Designing a nanobody against ribosomal protein L7/L12

The target is bacterial 50S ribosomal protein L7/L12: MAVAAVPGAGGGAAAGAAAAEEKTEFDVILGAAGEKKIQVIKVVRELTGLGLKEAKDLVDGAPKPVKERVTKAEADDMKKKLEEQGATVSIK

The starting nanobody, numbered sequentially and not by an antibody scheme: QLQLVESGGGLVQAGGSLRLSCTASGSVDIMGWFRQGPGKEREFVAYIDVTDGSTYYADSVKGRFTISRDNAKNTLYLQMNSLKSEDTAVYYCAALSRSYGWYTVWGKGTRVTVSS

All structures and binding outcomes here are computed, not measured.

What happens with glutamate in place of the binder's Asp49 and phenylalanine in place of Trp102? The design is predicted to bind far worse than the start. Asp49, in CDR2, had hydrogen-bonded to target Ser90 and formed a salt bridge with Lys92. Trp102, in CDR3, had hydrogen-bonded to target Asp27 and lain against it, Ile29, Pro65, Glu68 and Lys92. No reliable complex emerges, and either the longer acid or the smaller ring could be responsible.

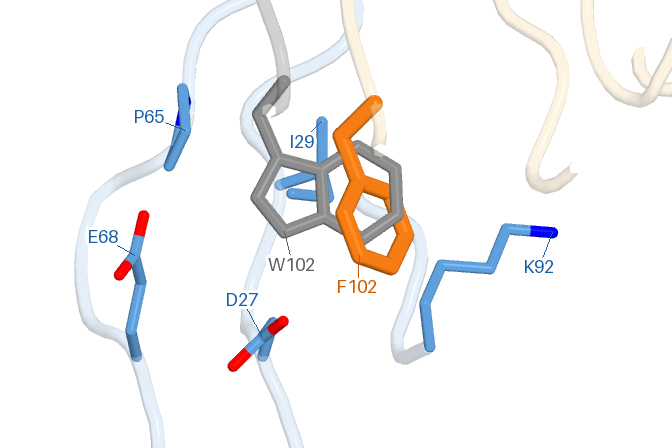
Phenylalanine (orange) in place of Trp102 (gray), with target Asp27, Ile29, Pro65, Glu68 and Lys92 (blue). In every panel, a dashed line is a polar contact in that particular model; only those that persist from model to model count as bonds in the text.

How does the binder fare with serine in place of Arg98 and isoleucine in place of Thr104? It greatly underperforms the start in silico. Arg98, in CDR3, had paired with target Asp27 and hydrogen-bonded to the Lys92 backbone, despite the target's like-charged Lys23 nearby. Thr104 had only grazed target Pro63. The variant cannot be placed confidently, and neither substitution can be singled out.

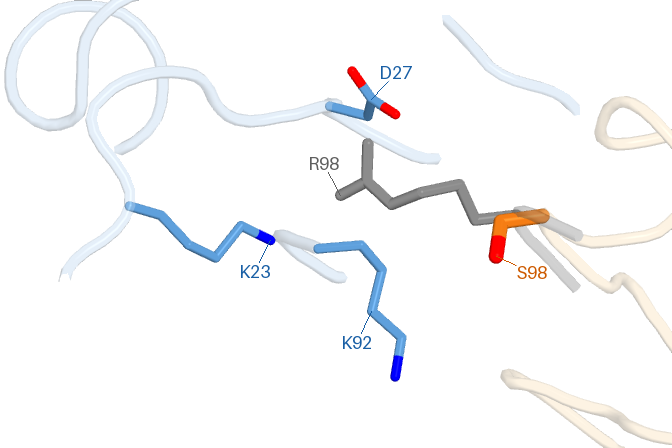
Serine in place of Arg98, with target Lys23, Asp27 and Lys92.

What about tyrosine in place of Thr51 and phenylalanine in place of Leu96? The pair is predicted to impair binding. Thr51, in CDR2, had hydrogen-bonded to target Lys92, and Leu96, in CDR3, had rested on Pro63 in a target loop. The rings may be too bulky, but there is no dependable pose to check.

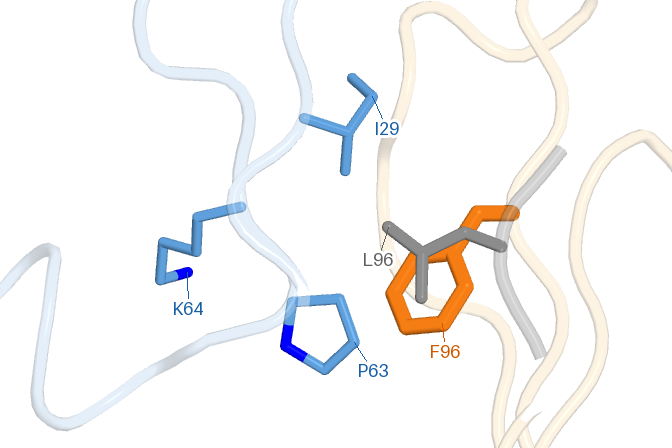
Phenylalanine in place of Leu96, with target Ile29, Pro63 and Lys64.

What follows from arginine in place of Tyr47 and asparagine in place of Asp49? Binding is predicted to be much worse. Tyr47 had covered the target's strand residues Gly31 and Thr88. The new arrangement is uncertain, but arginine lacks that aromatic face, and neutral asparagine cannot keep the salt bridge to target Lys92.

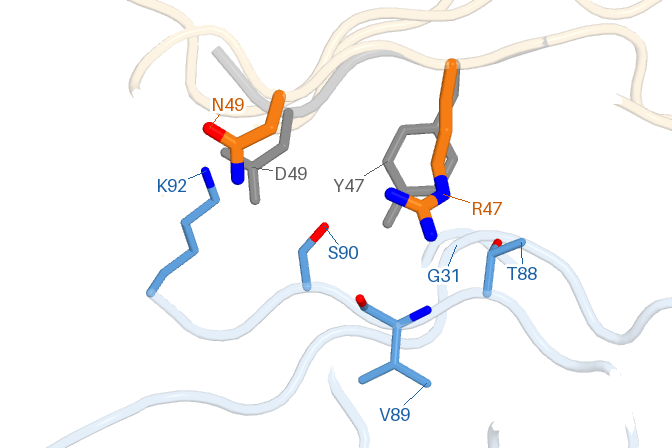
Arginine in place of Tyr47 and asparagine in place of Asp49, overlaid on the earlier pose, with target Gly31, Thr88, Ser90 and Lys92.

What does glycine in place of Leu96 do alone? It is predicted to impair binding severely. No trustworthy pose results, but glycine has no side chain to lay on target Pro63 and may also loosen CDR3. The start remains the incumbent.

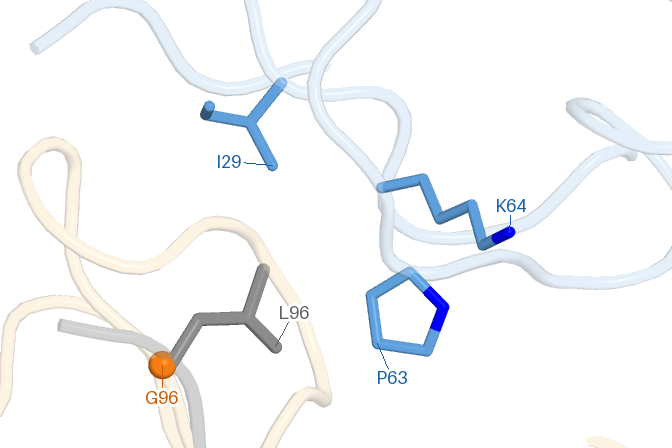
Glycine in place of Leu96, overlaid on the earlier pose, with target Ile29, Pro63 and Lys64.

How about aspartate in place of Thr51 and lysine in place of Tyr103? This design is predicted to bind far better and becomes the incumbent. Position 51 trades its hydrogen bond to target Lys92 for a salt bridge, while position 103 makes no lasting target contact before or after. A second acid beside that lysine is the likely explanation, though the substitutions are not tested separately.

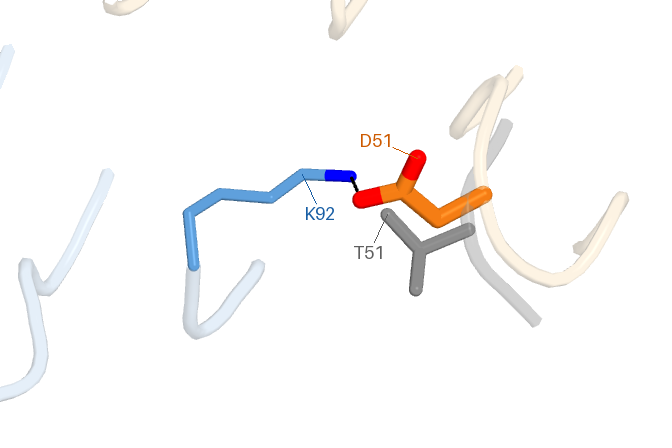
Aspartate in place of Thr51, with target Lys92.

What comes of adding valine in place of Ala94, at the base of CDR3? The substitution is predicted to improve binding and is carried forward. Alanine had no steady hold on the target, whereas valine meets its Pro63, as the binder's Thr104 and Trp106 now do too. Binder Asp59 also no longer sits close to the like-charged target Glu35. A fuller nonpolar pocket around the proline plausibly explains the gain.

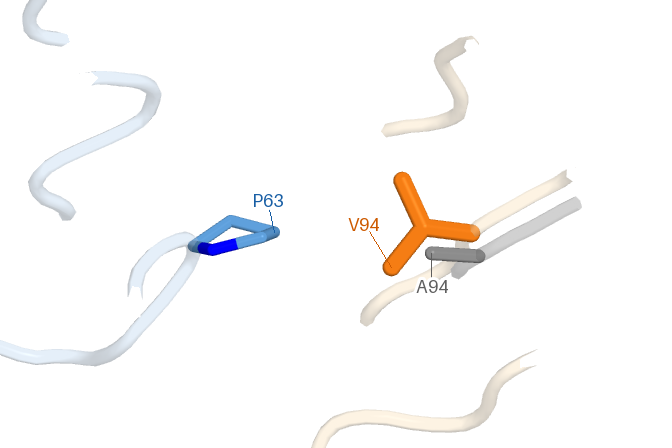
Valine in place of Ala94, with target Pro63.

What is the effect of aspartate in place of Arg98? The design underperforms the incumbent in silico by a wide margin. The salt bridge to target Asp27 gives way to two neighbouring negative charges, which probably repel, and the bond to the target's Lys92 backbone disappears. Leu96 also loses target Lys64, and Trp102 loses target Glu68.

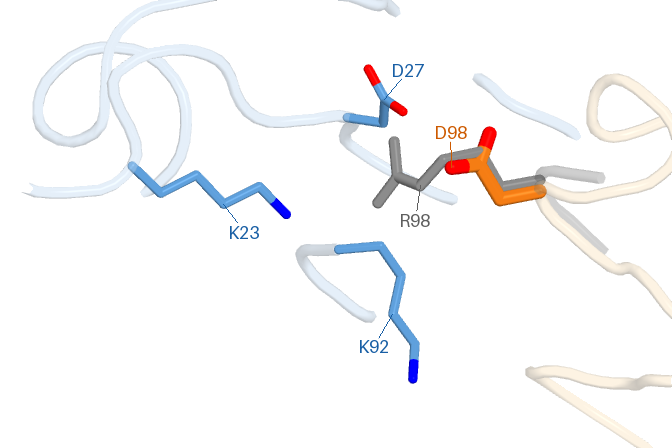
Aspartate in place of Arg98, with target Lys23, Asp27 and Lys92.

How do phenylalanine in place of Tyr56 and leucine in place of Trp102 perform? Together they are predicted to impair binding. Either ring at position 56, on the strand leaving CDR2, sits on target Thr88. Leucine still touches target Asp27, Pro65 and Glu68 but gives up Ile29, Lys92 and the hydrogen bond to Asp27, while binder Arg98 loses its salt bridge and hydrogen bond. The missing tryptophan is the likelier cause.

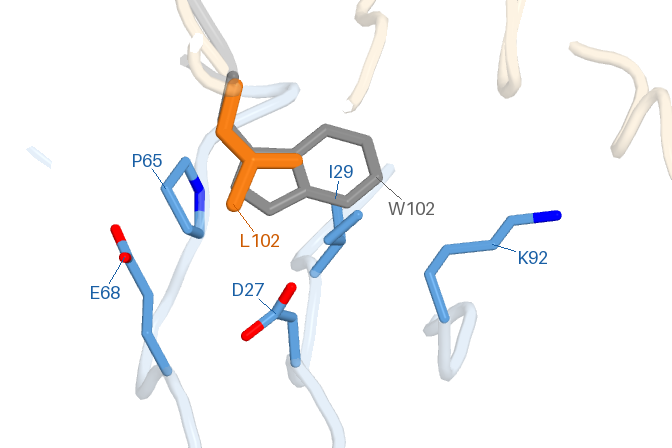
Leucine in place of Trp102, with target Asp27, Ile29, Pro65, Glu68 and Lys92.

What results from valine in place of Ile30 and serine in place of Arg98? Predicted binding is about the same, and the incumbent stays. Ile30, in CDR1, had pressed against target Ile29 and Lys92, which valine only brushes, and serine keeps none of arginine's contacts. Binder Asp29 now leans on target Lys92, and the repulsion from target Lys23 is gone, which may compensate. Arg98 is evidently replaceable in this setting.

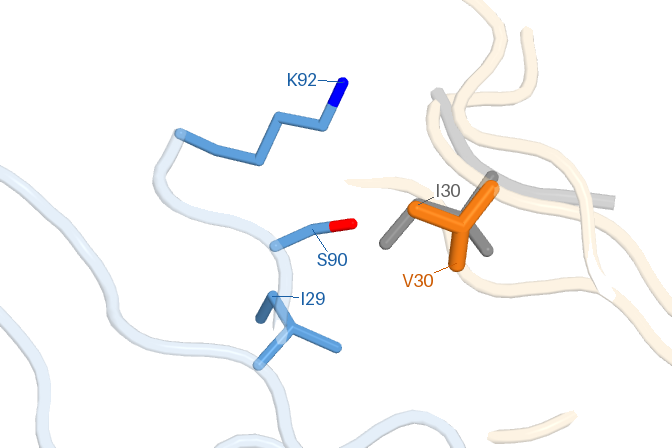
Valine in place of Ile30, with target Ile29, Ser90 and Lys92.

What if phenylalanine in place of Tyr56 comes with glycine in place of Leu96? The design is predicted to bind far worse. Phe56 keeps target Thr88, but glycine abandons target Pro63 and Lys64, and binder Ile30 shifts from target Ile29 and Lys92 to Pro63. Glycine was damaging alone, so it probably accounts for most of this loss.

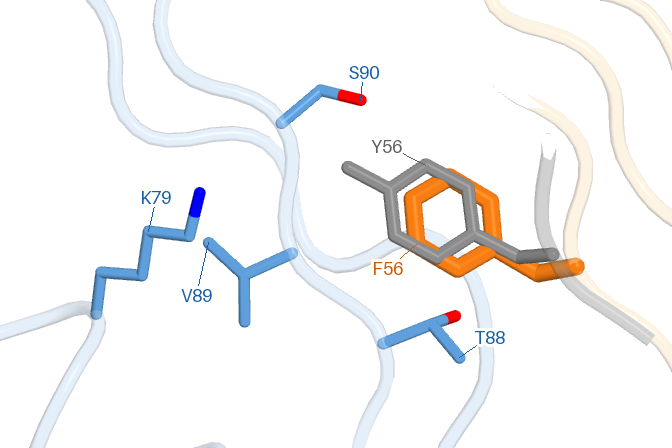
Phenylalanine in place of Tyr56, with target Lys79, Thr88, Val89 and Ser90.

And leucine in place of Tyr56 with isoleucine in place of Trp102? These are predicted to impair binding greatly. Both aromatic side chains are gone, one from target Thr88 and one from the patch around target Asp27. Smaller branched groups may cover these surfaces poorly, though the modelled complex is too uncertain to show it.

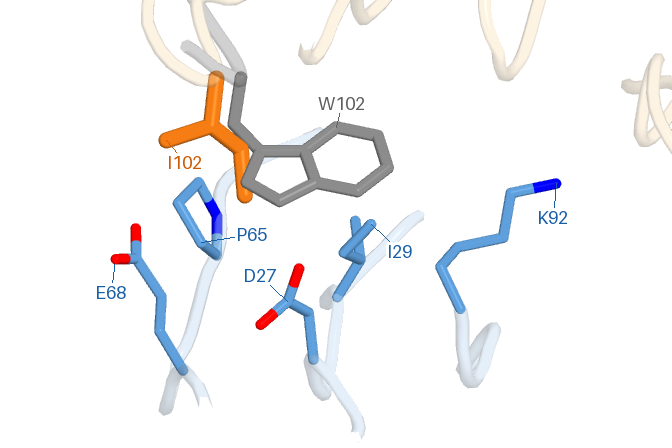
Isoleucine in place of Trp102, with target Asp27, Ile29, Pro65, Glu68 and Lys92.

How does tyrosine in place of Asp49 compare with the incumbent? In silico it underperforms badly. No convincing pose is found, but tyrosine cannot form aspartate's salt bridge to target Lys92, and its ring may crowd the site.

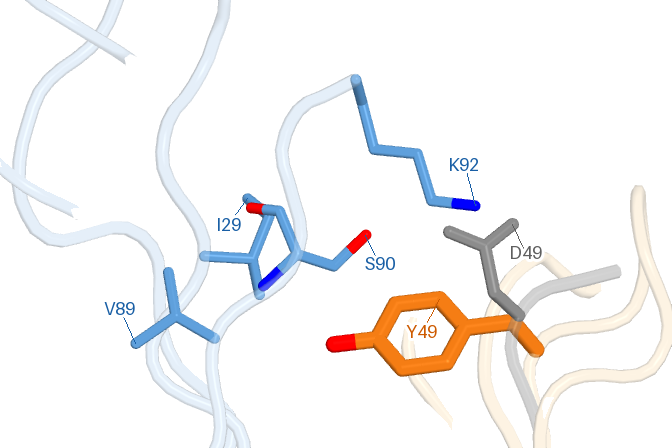
Tyrosine in place of Asp49, with target Ile29, Val89, Ser90 and Lys92.

What about proline in place of Asp49 and methionine in place of Trp102? The design is predicted to bind much worse. Proline scarcely reaches target Ser90 and Lys92, and of tryptophan's partners methionine retains only target Pro65. Binder Asp51 loses its salt bridge too, leaving target Lys92 paired with neither acid. A new backbone hydrogen bond from binder Val50 to that lysine appears to be too little compensation.

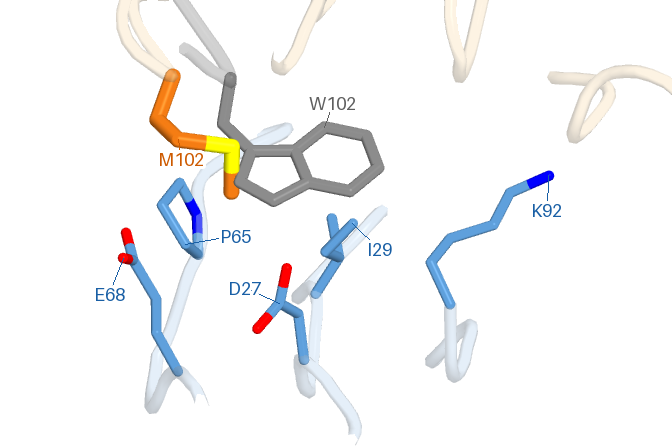
Methionine in place of Trp102, with target Asp27, Ile29, Pro65, Glu68 and Lys92.

What happens with tyrosine in place of the binder's Asp29 and leucine in place of Trp102? The combination is predicted to impair binding sharply. Position 29 exchanges a backbone hydrogen bond to target Lys92 for packing against it, and leucine again covers less than tryptophan. Binder Ile30 slips off target Ile29 and Lys92, and Tyr47 loses a hydrogen bond to target Ser90, suggesting a wider disturbance along the strands.

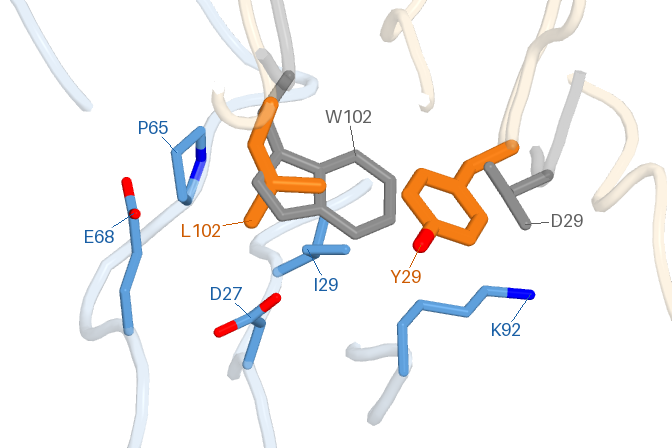
Leucine in place of Trp102 and tyrosine in place of Asp29, with target Asp27, Ile29, Pro65, Glu68 and Lys92.

Where do threonine in place of Ile30 and tryptophan in place of Leu96 lead? To a design predicted to bind far worse. Its pose is unresolved. Threonine brings a polar group where isoleucine met target Ile29 and Lys92, and tryptophan may overfill leucine's space beside target Pro63 and Lys64.

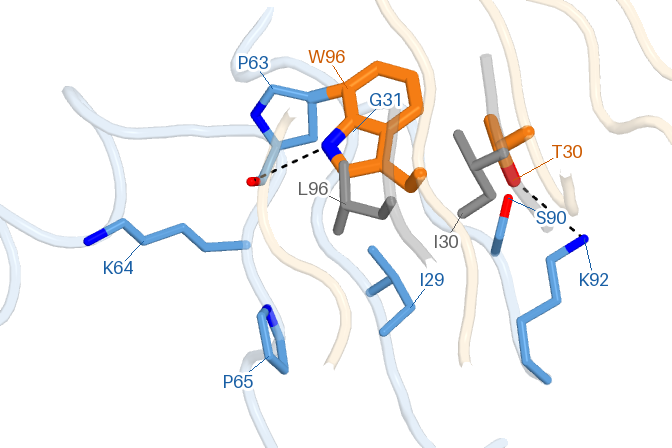
Tryptophan in place of Leu96 and threonine in place of Ile30, with target Ile29, Pro63, Lys64 and Lys92.

What do threonine in place of Val28 and valine in place of Ile30 bring? The design outperforms the incumbent in silico and replaces it. Neither residue at position 28 holds a target contact, Val30 only skims target Ile29, Ser90 and Lys92, and binder Asp29 gains packing against that lysine. The earlier Val30 design showed these changes without a gain, so the contacts do not fully explain this one.

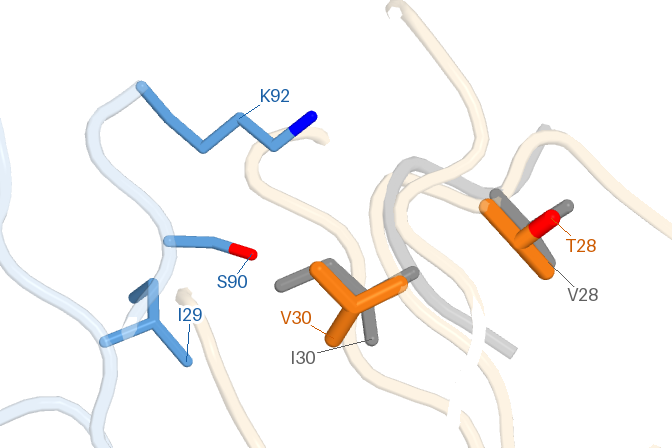
Valine in place of Ile30 and threonine in place of Val28, with target Ile29, Ser90 and Lys92.

How does the binder respond to isoleucine in place of Asp51 and tyrosine in place of Trp102? It is predicted to bind far worse. Isoleucine touches target Lys92 but cannot pair with its charge. Tyrosine preserves the hydrogen bond to target Asp27 and most of tryptophan's packing, yet misses Lys92, whose backbone also loses its bond from binder Arg98. The losses converge on that lysine, and either substitution may contribute.

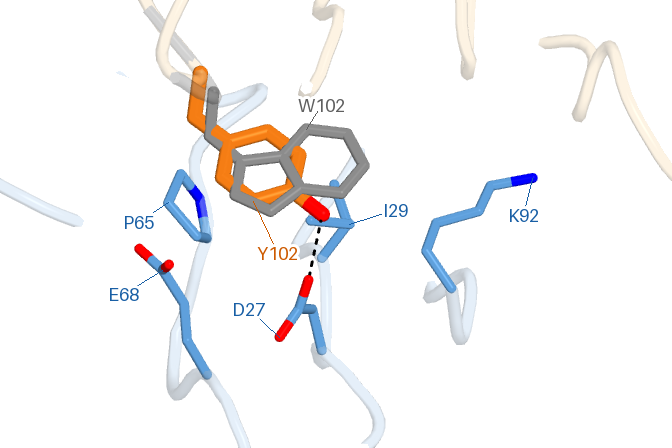
Tyrosine in place of Trp102, with target Asp27, Ile29, Pro65, Glu68 and Lys92.

The best design carries Thr28, Val30, Asp51, Val94 and Lys103, has a confidently modelled interface, and is predicted to bind far better than the start: QLQLVESGGGLVQAGGSLRLSCTASGSTDVMGWFRQGPGKEREFVAYIDVDDGSTYYADSVKGRFTISRDNAKNTLYLQMNSLKSEDTAVYYCVALSRSYGWKTVWGKGTRVTVSS

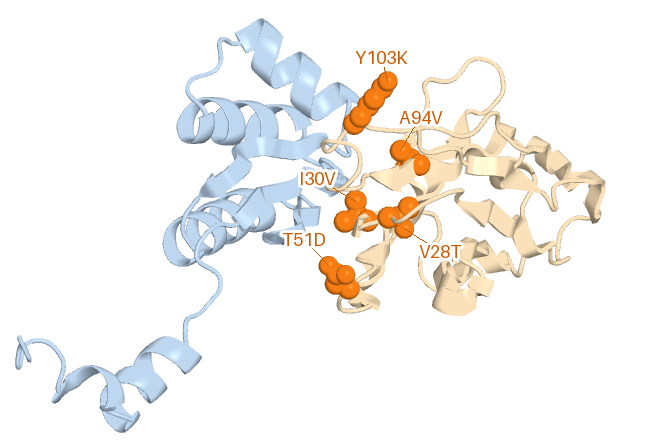
The final complex, with the target pale blue, the binder pale orange and side chains that differ from the start as orange spheres.

The predictions favor a binder that meets target Lys92 with aspartates at positions 49 and 51, and surrounds target Pro63 with Val94 and Leu96, supported by Phe34, Thr104 and Trp106. They favor tryptophan at 102, which donates a hydrogen bond to target Asp27 while covering a broad patch. The best design also keeps Tyr47 and Tyr56 against target Thr88. Binder position 30 accepts isoleucine or valine, and Arg98 pairs with target Asp27, although serine is tolerated there alongside Val30. The clearest things to avoid are an acid at 98, glycine at 96 and tyrosine at 49. On the less direct evidence of paired substitutions, the predictions also disfavor aromatic bulk at 96, hydrophobic residues at 51 and every other replacement tried for Asp49 or Trp102.